# Fitting a minibinder to an NlpC/P60 domain

The surface this binder covers belongs to an NlpC/P60 domain-containing protein from Propionibacteriaceae. It spans one face of a helix, the neighbouring strands and a few loops, and it mixes nonpolar side chains with small polar and acidic ones.

Target sequence: MAENIAPGQLPAASVEEAMAKAASMTGNWGYQNMCLSLVATFYGYTSAGEVGAQQAAATISAAGQMHTDLTNIPVGALIWYDGTPVGNPYGHVAMYAGDGMVFSNGAPTGVGLIPLHEPADGWGEPIIGWSSVWLPTATK

Starting binder, 63 residues: MSVFEYLAKNIDDVELLEVEEEDGTVYYARVGDEEFEISRVNYEQLLRFRRVLREYRAQRRAQ

The predicted pose of the binder on its target:
């Protein structure tokens, strides 16, 4: 049975472990168009389930768990981006690393650290908000 | 293990070097007796990672 993380549940990996995993994946091009699977992998899961980041963000918003105040985002939080303005039905998600940076695919290195606002400013996908680690269909 | 993964796992012990040479700027990472020529992009990624990791750890210690 697939293991899901609800808000407030502990992920399979600690935040520091997830950051180390994400850093180790720098230069990986295998997650293009698979951003939800990528962040699930940072936290030790093998699958993000069957939906993309746009749908996951909608689920989190409907549950009241999308936070829009960006002034004190916890390291390890998931940052959700709206793909609608550019015709991307899957949206985007990245992991907040601190210091205004996220671990994301779409970096010059494939996977890598980019500015928090780069998907909005460079790709046209505005920030929806952030959440705790919530991967409702991820499997370990 | 890739060279980048090795450097990231040992980031606390890595010296990152920007060196002006005849043919332009070259970037290196040194871990003890080991030295690796790395791309500018990888150099920048390692600098960013070191900074965010150090800041995260400092924040944790202050709590």

The binder's first helix lies against target Ala23, Ser24 and Thr26. Its second helix runs from target Thr109, past Leu113 and Met19, towards Asp99 and Glu16. Each round makes replacements in the parent, meaning the best design so far. All structures here, and all gains, losses and ties, are computed rather than measured.

## Around target Thr26 and Leu113

Round 1 tries Phe4Met with Asn42Ile, and the predicted verdict is a gain. In the first helix, Met4 keeps the phenylalanine's contact with target Thr26 and adds Ser24. In the second, Ile42 rests against target Thr109, which the asparagine only grazes. Binder Ala8 also picks up target Ser24, while binder Val52 loses target Met101.

Isoleucine plausibly suits the threonine's methyl group better than an amide does, but either replacement could be responsible. Both are carried forward.

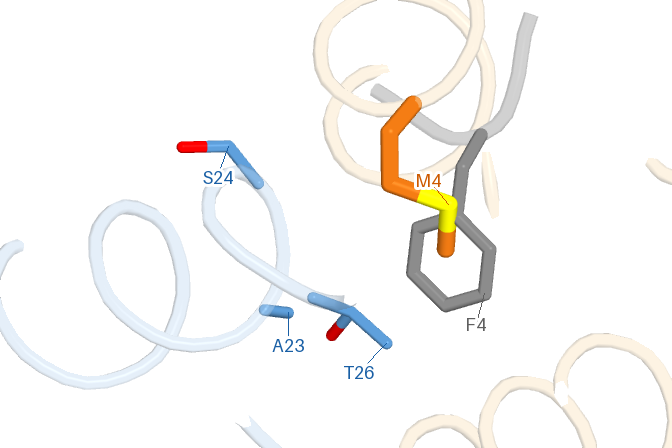
Phe4Met beside target Ala23, Ser24 and Thr26, with the old side chain gray, the new one orange and target residues blue. Dashes in these pictures mark polar contacts in a single prediction; the text counts only contacts that most of the models share.

Round 2 makes Leu16Phe, Arg48Leu and Glu55Met, and predicted affinity goes up. Leu48 stays against target Leu113, giving up the arginine's hydrogen bond to that backbone and its contact with target Met101. Met55 lies against target Asp99, where the parent's glutamate has no stable contact, and binder Ile42 gains target Thr26. Position 16, in a binder strand, has no lasting contact either way.

Pairing two leucines and removing a negative charge near an aspartate could both help. All three replacements enter the parent.

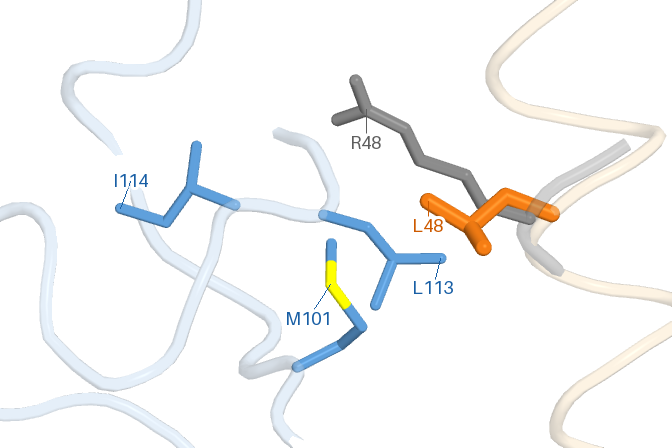
Arg48Leu with target Met101, Leu113 and Ile114.

Round 3 alters the binder by Ile42Asn and Gln45Asp, and its modelled grip is greatly loosened. Asn42 keeps target Thr26 but loses Thr109. The parent's Gln45 lies across target Thr26, Gly112 and Leu113 and hydrogen-bonds to the Leu113 backbone. Asp45 retains a backbone bond and adds a bond to Thr26, but no longer fits against Gly112 and Leu113. Hydrogen bonding apparently cannot make up for the lost packing, and partly burying a charge may cost more still.

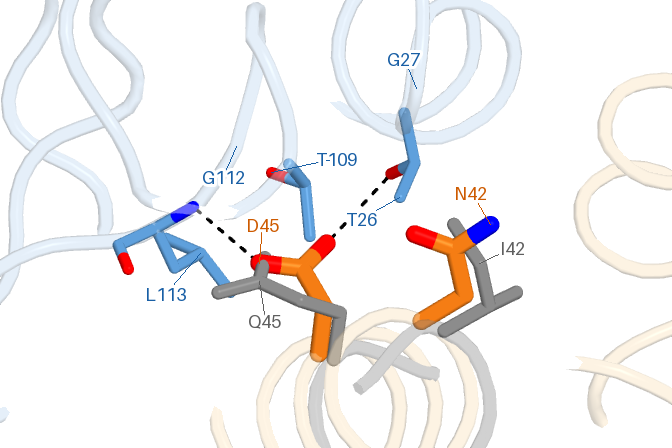
Gln45Asp and Ile42Asn among target Thr26, Thr109, Gly112 and Leu113.

In round 4, Gln45Asn, Val52Arg and Met55Ala lead to a predicted affinity loss. Asn45 preserves the glutamine's contacts and adds target Thr109. Arg52 keeps target Ala97 but trades the valine's contact with Met19 for a salt bridge to Asp99. Meanwhile, binder Arg51 loses its own bridge to that aspartate, and Ala55 does not reach it. The variant seems to exchange one salt bridge for another at the price of a nonpolar contact.

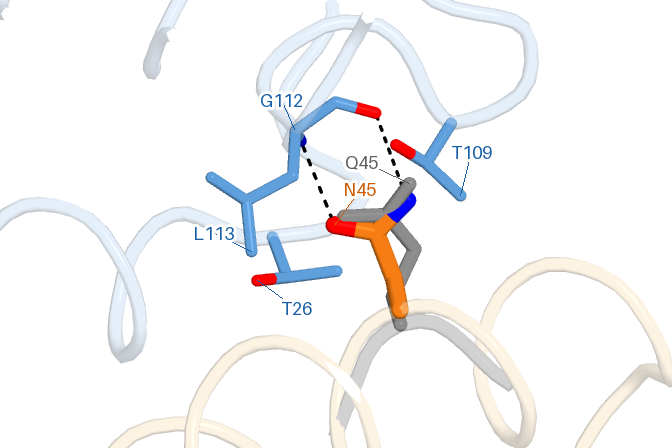
Gln45Asn with target Thr26, Thr109, Gly112 and Leu113.

## Along the binder's second helix

With Arg57Glu and Arg60Pro in round 5, computed affinity turns out lower. Both parent arginines form salt bridges with target Glu16, and neither new residue holds on to the target. Binder Tyr56 gains a hydrogen bond to Glu16 but leaves target Met19, and binder Leu53 loses Glu16. Lost charge pairing is a likely cause, and proline may also disturb the end of the helix.

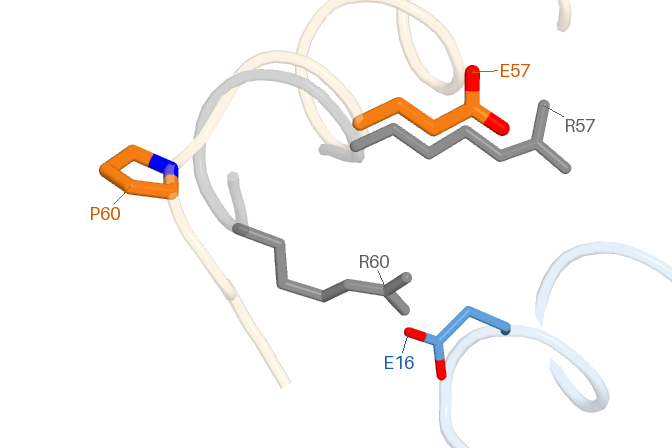
Arg57Glu and Arg60Pro near target Glu16.

The round 6 variant, Leu48Arg with Phe49Gly, is expected to bind far less tightly than the parent. The Phe49 ring covers Met19, Ala20 and Ala23 on the target helix, whereas glycine leaves that patch bare. Arg48 only skims target Met101 and Leu113, and binder Met4 and Glu5 both lose target Ser24. Removing the ring probably leaves a cavity, and glycine tends to weaken helices, though the loss of Leu48 may contribute.

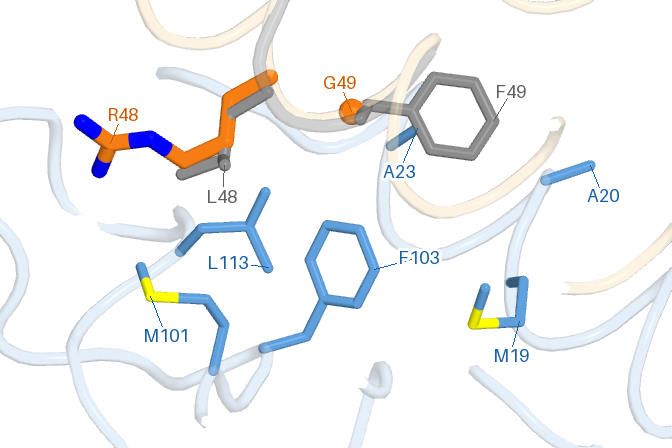
Phe49Gly and Leu48Arg with target Met19, Ala20, Ala23, Met101 and Leu113.

Round 7 tries Val14Ala with Val41Glu, and the predicted verdict is neutral. Binder position 14 sits in a loop and has no consistent target contact in either form. Val41 leans on target Thr109, which Glu41 hardly reaches. That contact looks dispensable, perhaps because a charge at the rim can stay in water. The parent is kept.

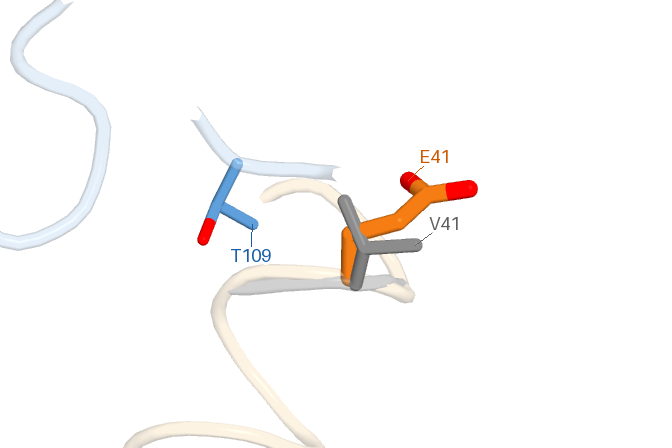
Val41Glu beside target Thr109.

Round 8 makes Leu53Met, Tyr56Asp and Arg57Asn, and predicted affinity drops sharply. Tyr56 fills a nonpolar patch of target Val15, Met19 and Val75, while Asp56 merely brushes Val75. Binder position 53 switches from target Glu16 to Met19, and the salt bridges from binder positions 57 and 60 to Glu16 disappear. This end of the helix thus loses both hydrophobic cover and charge pairing, which could explain the size of the drop.

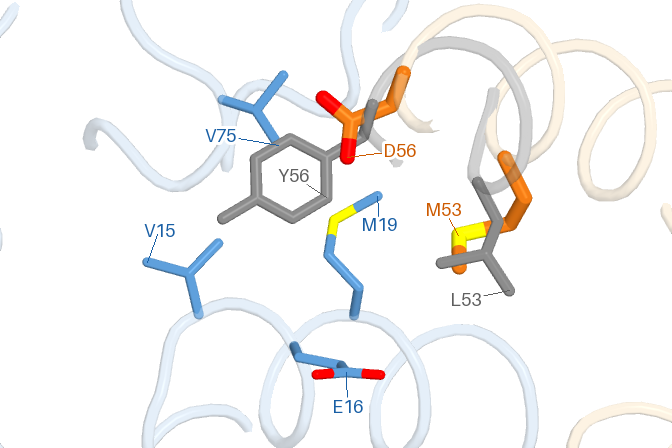
Tyr56Asp and Leu53Met with target Val15, Glu16, Met19 and Val75.

## The flanks at target Ser24 and Asp99

Round 9 alters the binder by Met4Val and Arg60Lys, leaving its modelled grip about as it was. Val4 touches target Ser24, as Met4 does, and also Thr26. Lys60 does not maintain the arginine's salt bridge to target Glu16. That bridge appears to matter little, unless the valine offsets its loss. Neither replacement is adopted.

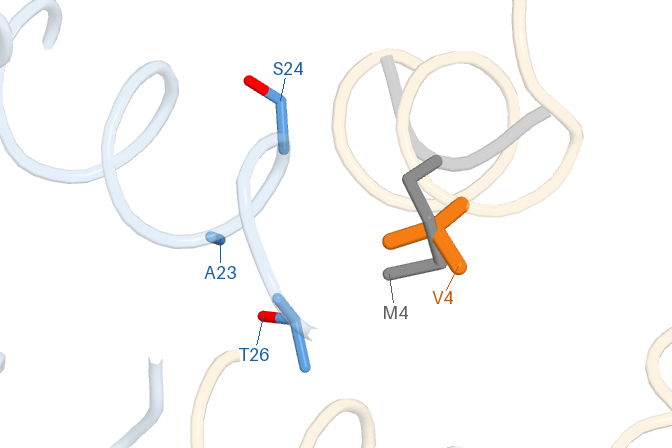
Met4Val with target Ala23, Ser24 and Thr26.

In round 10, Ala8Phe and Arg51Lys give a predicted loss of affinity. Lys51 preserves the salt bridge to target Asp99. Ala8 sits against target Ala23 and Ser24, while Phe8 contacts Ala23 and Thr26. Binder Met4 and Glu5 come away from Ser24, and binder Ile42 from Thr26. The likeliest reading is that the ring props open a place where the two proteins otherwise fit closely.

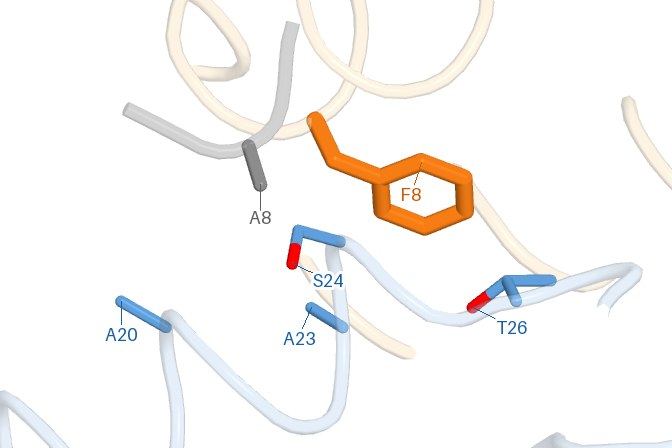
Ala8Phe with target Ala20, Ala23, Ser24 and Thr26.

After Ser2Thr, Phe16Leu and Met55Ala in round 11, computed affinity turns out essentially unchanged, and the parent stays. Binder positions 2 and 16 have no persistent target contact before or after. Ala55 gives up target Asp99, and binder Ile42 loses target Thr26.

Phe16 and Met55 therefore look optional. By inference, the gain in round 2 owes more to Leu48 or to removing Glu55, and the loss in round 4 more to Asn45 or Arg52.

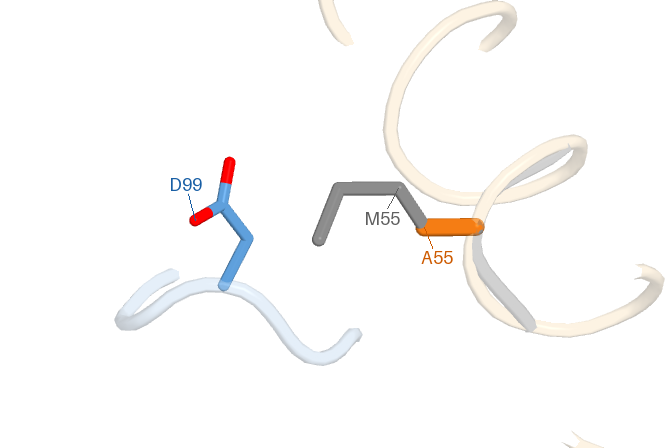
Met55Ala beside target Asp99.

The round 12 variant, Leu48Phe with Arg57Lys, is expected to bind much more weakly than the parent. Phe48 keeps target Leu113 and extends to Asp99 and Met101. Lys57 touches target Glu16 without the arginine's salt bridge. Binder Tyr56 shifts from target Met19 towards Glu16, which binder Leu53 loses. The ring's extra contacts may come at the cost of how the helix sits, but that effect cannot be separated from the missing bridge.

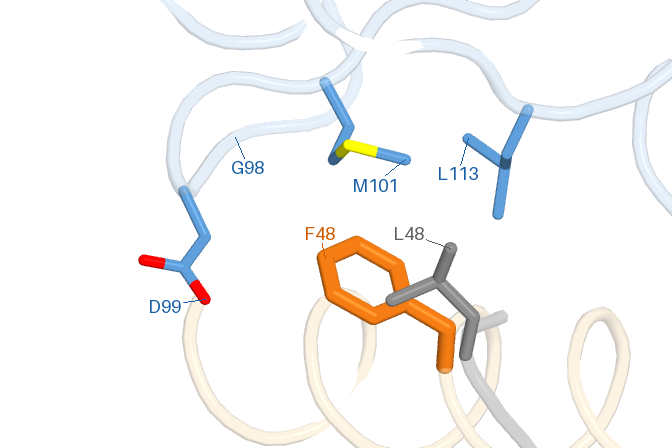
Leu48Phe with target Gly98, Asp99, Met101 and Leu113.

## The target helix and its neighbours

Round 13 tries Glu5Ser, Gln45Ser and Tyr56Phe, and the predicted verdict is a large loss. Phe56 retains the tyrosine's contacts with target Val15, Met19 and Val75 and adds Glu16. Ser5 scarcely reaches target Ser24. Ser45 loses the hydrogen bond to target Leu113 and makes only glancing contacts around it. The shortened side chains are the stronger suspects, especially at position 45, although this does not prove Phe56 harmless.

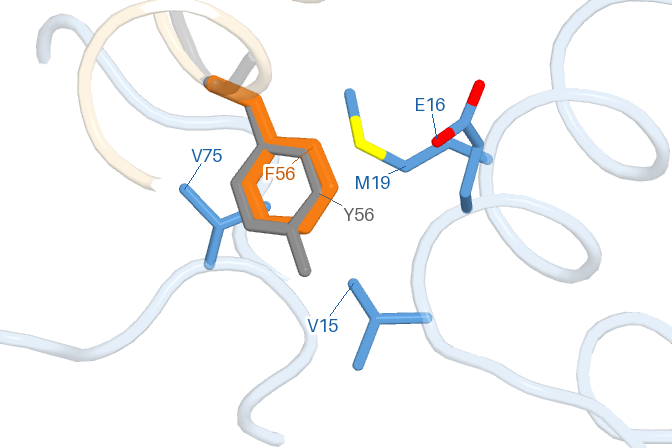
Tyr56Phe with target Val15, Glu16, Met19 and Val75.

Round 14 makes Phe49Met and Leu53Gln, and predicted affinity goes down steeply. Met49 keeps target Ala23 and reaches Thr26, but leaves Met19 and Ala20. Gln53 loses the leucine's contact with target Glu16, and the salt bridge from binder Arg57 goes too. A flexible chain may be a poor substitute for a flat ring here, and a polar residue one helical turn away may compound the problem.

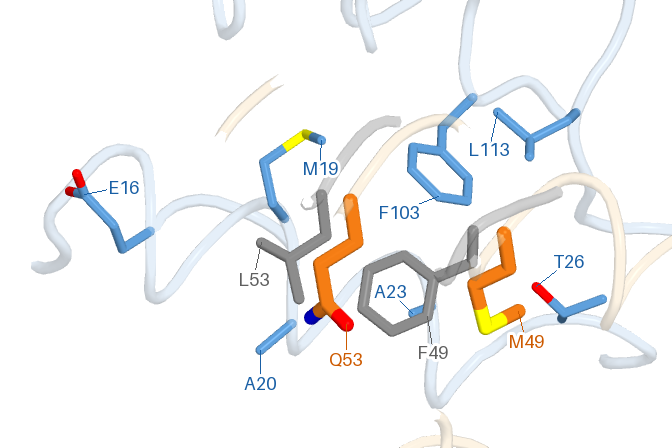
Phe49Met and Leu53Gln with target Glu16, Met19, Ala20, Ala23 and Thr26.

Round 15 alters the binder by Glu5Trp, Phe49Ile and Arg57His, and its modelled hold is much weakened. Trp5 stays on target Ser24 and adds a hydrogen bond to its backbone. Ile49 meets target Thr26 and Leu113 in place of Met19, Ala20 and Ala23, and His57 forms no salt bridge with target Glu16. Binder Met4 and Ala8 also lose their contacts with the target helix. As in rounds 6 and 14, losing Phe49 accompanies a large drop, though always alongside other replacements.

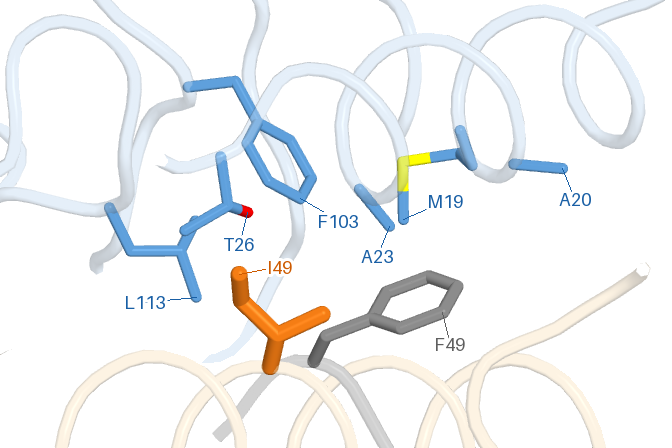
Phe49Ile with target Met19, Ala20, Ala23, Thr26 and Leu113.

In round 16, Met4Ala, Gln45Phe and Arg60Lys bring a large predicted loss. Phe45 touches the glutamine's partners plus target Ala23, but its ring cannot hydrogen-bond to the backbone of target Leu113. Ala4 loses target Ser24, Lys60 loses target Glu16, and binder Phe49 slips off target Met19. Since round 9 tolerates Lys60 and a smaller residue at position 4, suspicion falls mainly on the added bulk and missing bond at 45.

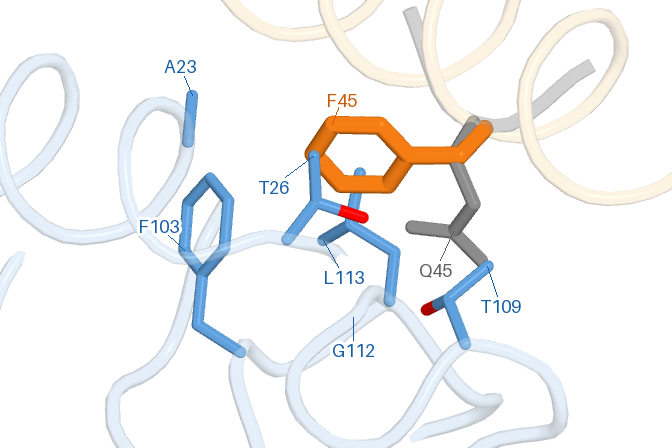
Gln45Phe with target Ala23, Thr26, Gly112 and Leu113.

Following Met4Thr, Glu5Tyr and Val41Asn in round 17, computed affinity turns out far lower. In the parent, Met4 and Glu5 rest on target Ser24, and Val41 on target Thr109. The variant cannot be placed reliably on the target, so there are no new contacts to explain the result.

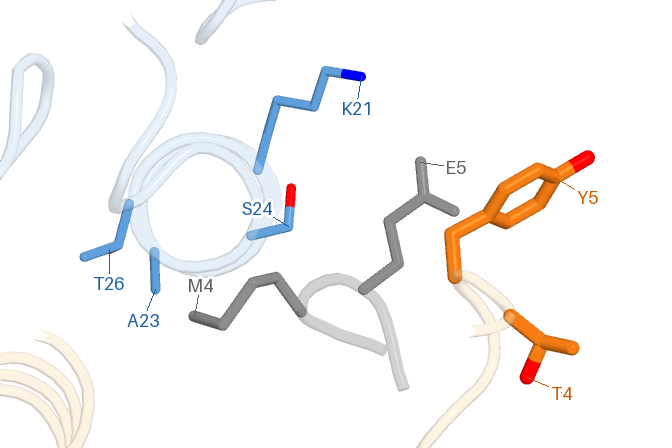
Glu5Tyr and Met4Thr laid onto the parent's pose, near target Lys21, Ala23, Ser24 and Thr26.

## The whole interface

The best design overall comes from round 2. It carries Phe4Met, Leu16Phe, Asn42Ile, Arg48Leu and Glu55Met, has a confidently modelled interface, and is predicted to bind far better than the start.

Final binder: MSVMEYLAKNIDDVEFLEVEEEDGTVYYARVGDEEFEISRVIYEQLLLFRRVLRMYRAQRRAQ

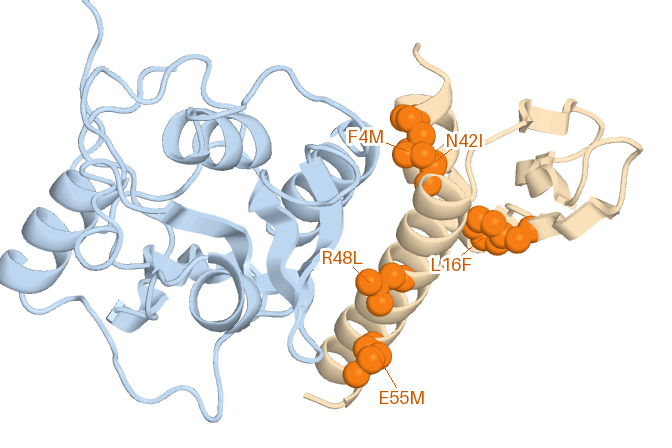
The final complex, with the target pale blue, the binder pale orange and side chains that differ from the start as orange spheres.

Because every round combines replacements, the preferences at single positions are inferences. The predictions favor an interface carried by the binder's second helix. Gln45 has the length to lie across target Thr26 and Gly112 while bonding to the Leu113 backbone. Aromatic rings at binder positions 49 and 56 cover the nonpolar patches around target Met19. Medium-sized aliphatic residues fill in at binder positions 42, 48, 52 and 53. Positive charges meet the acidic edges, with Arg57 facing target Glu16 and Arg51 facing target Asp99. On the first helix, position 8 is best kept small.

The predictions leave some freedom at binder positions 2, 14, 16, 55 and 60, and they accept Val4 and Glu41. They disfavor variants that shorten Gln45 or make it aromatic, remove the ring at 49 or 56, force a ring into 8 or 48, or give up the salt bridge at 57.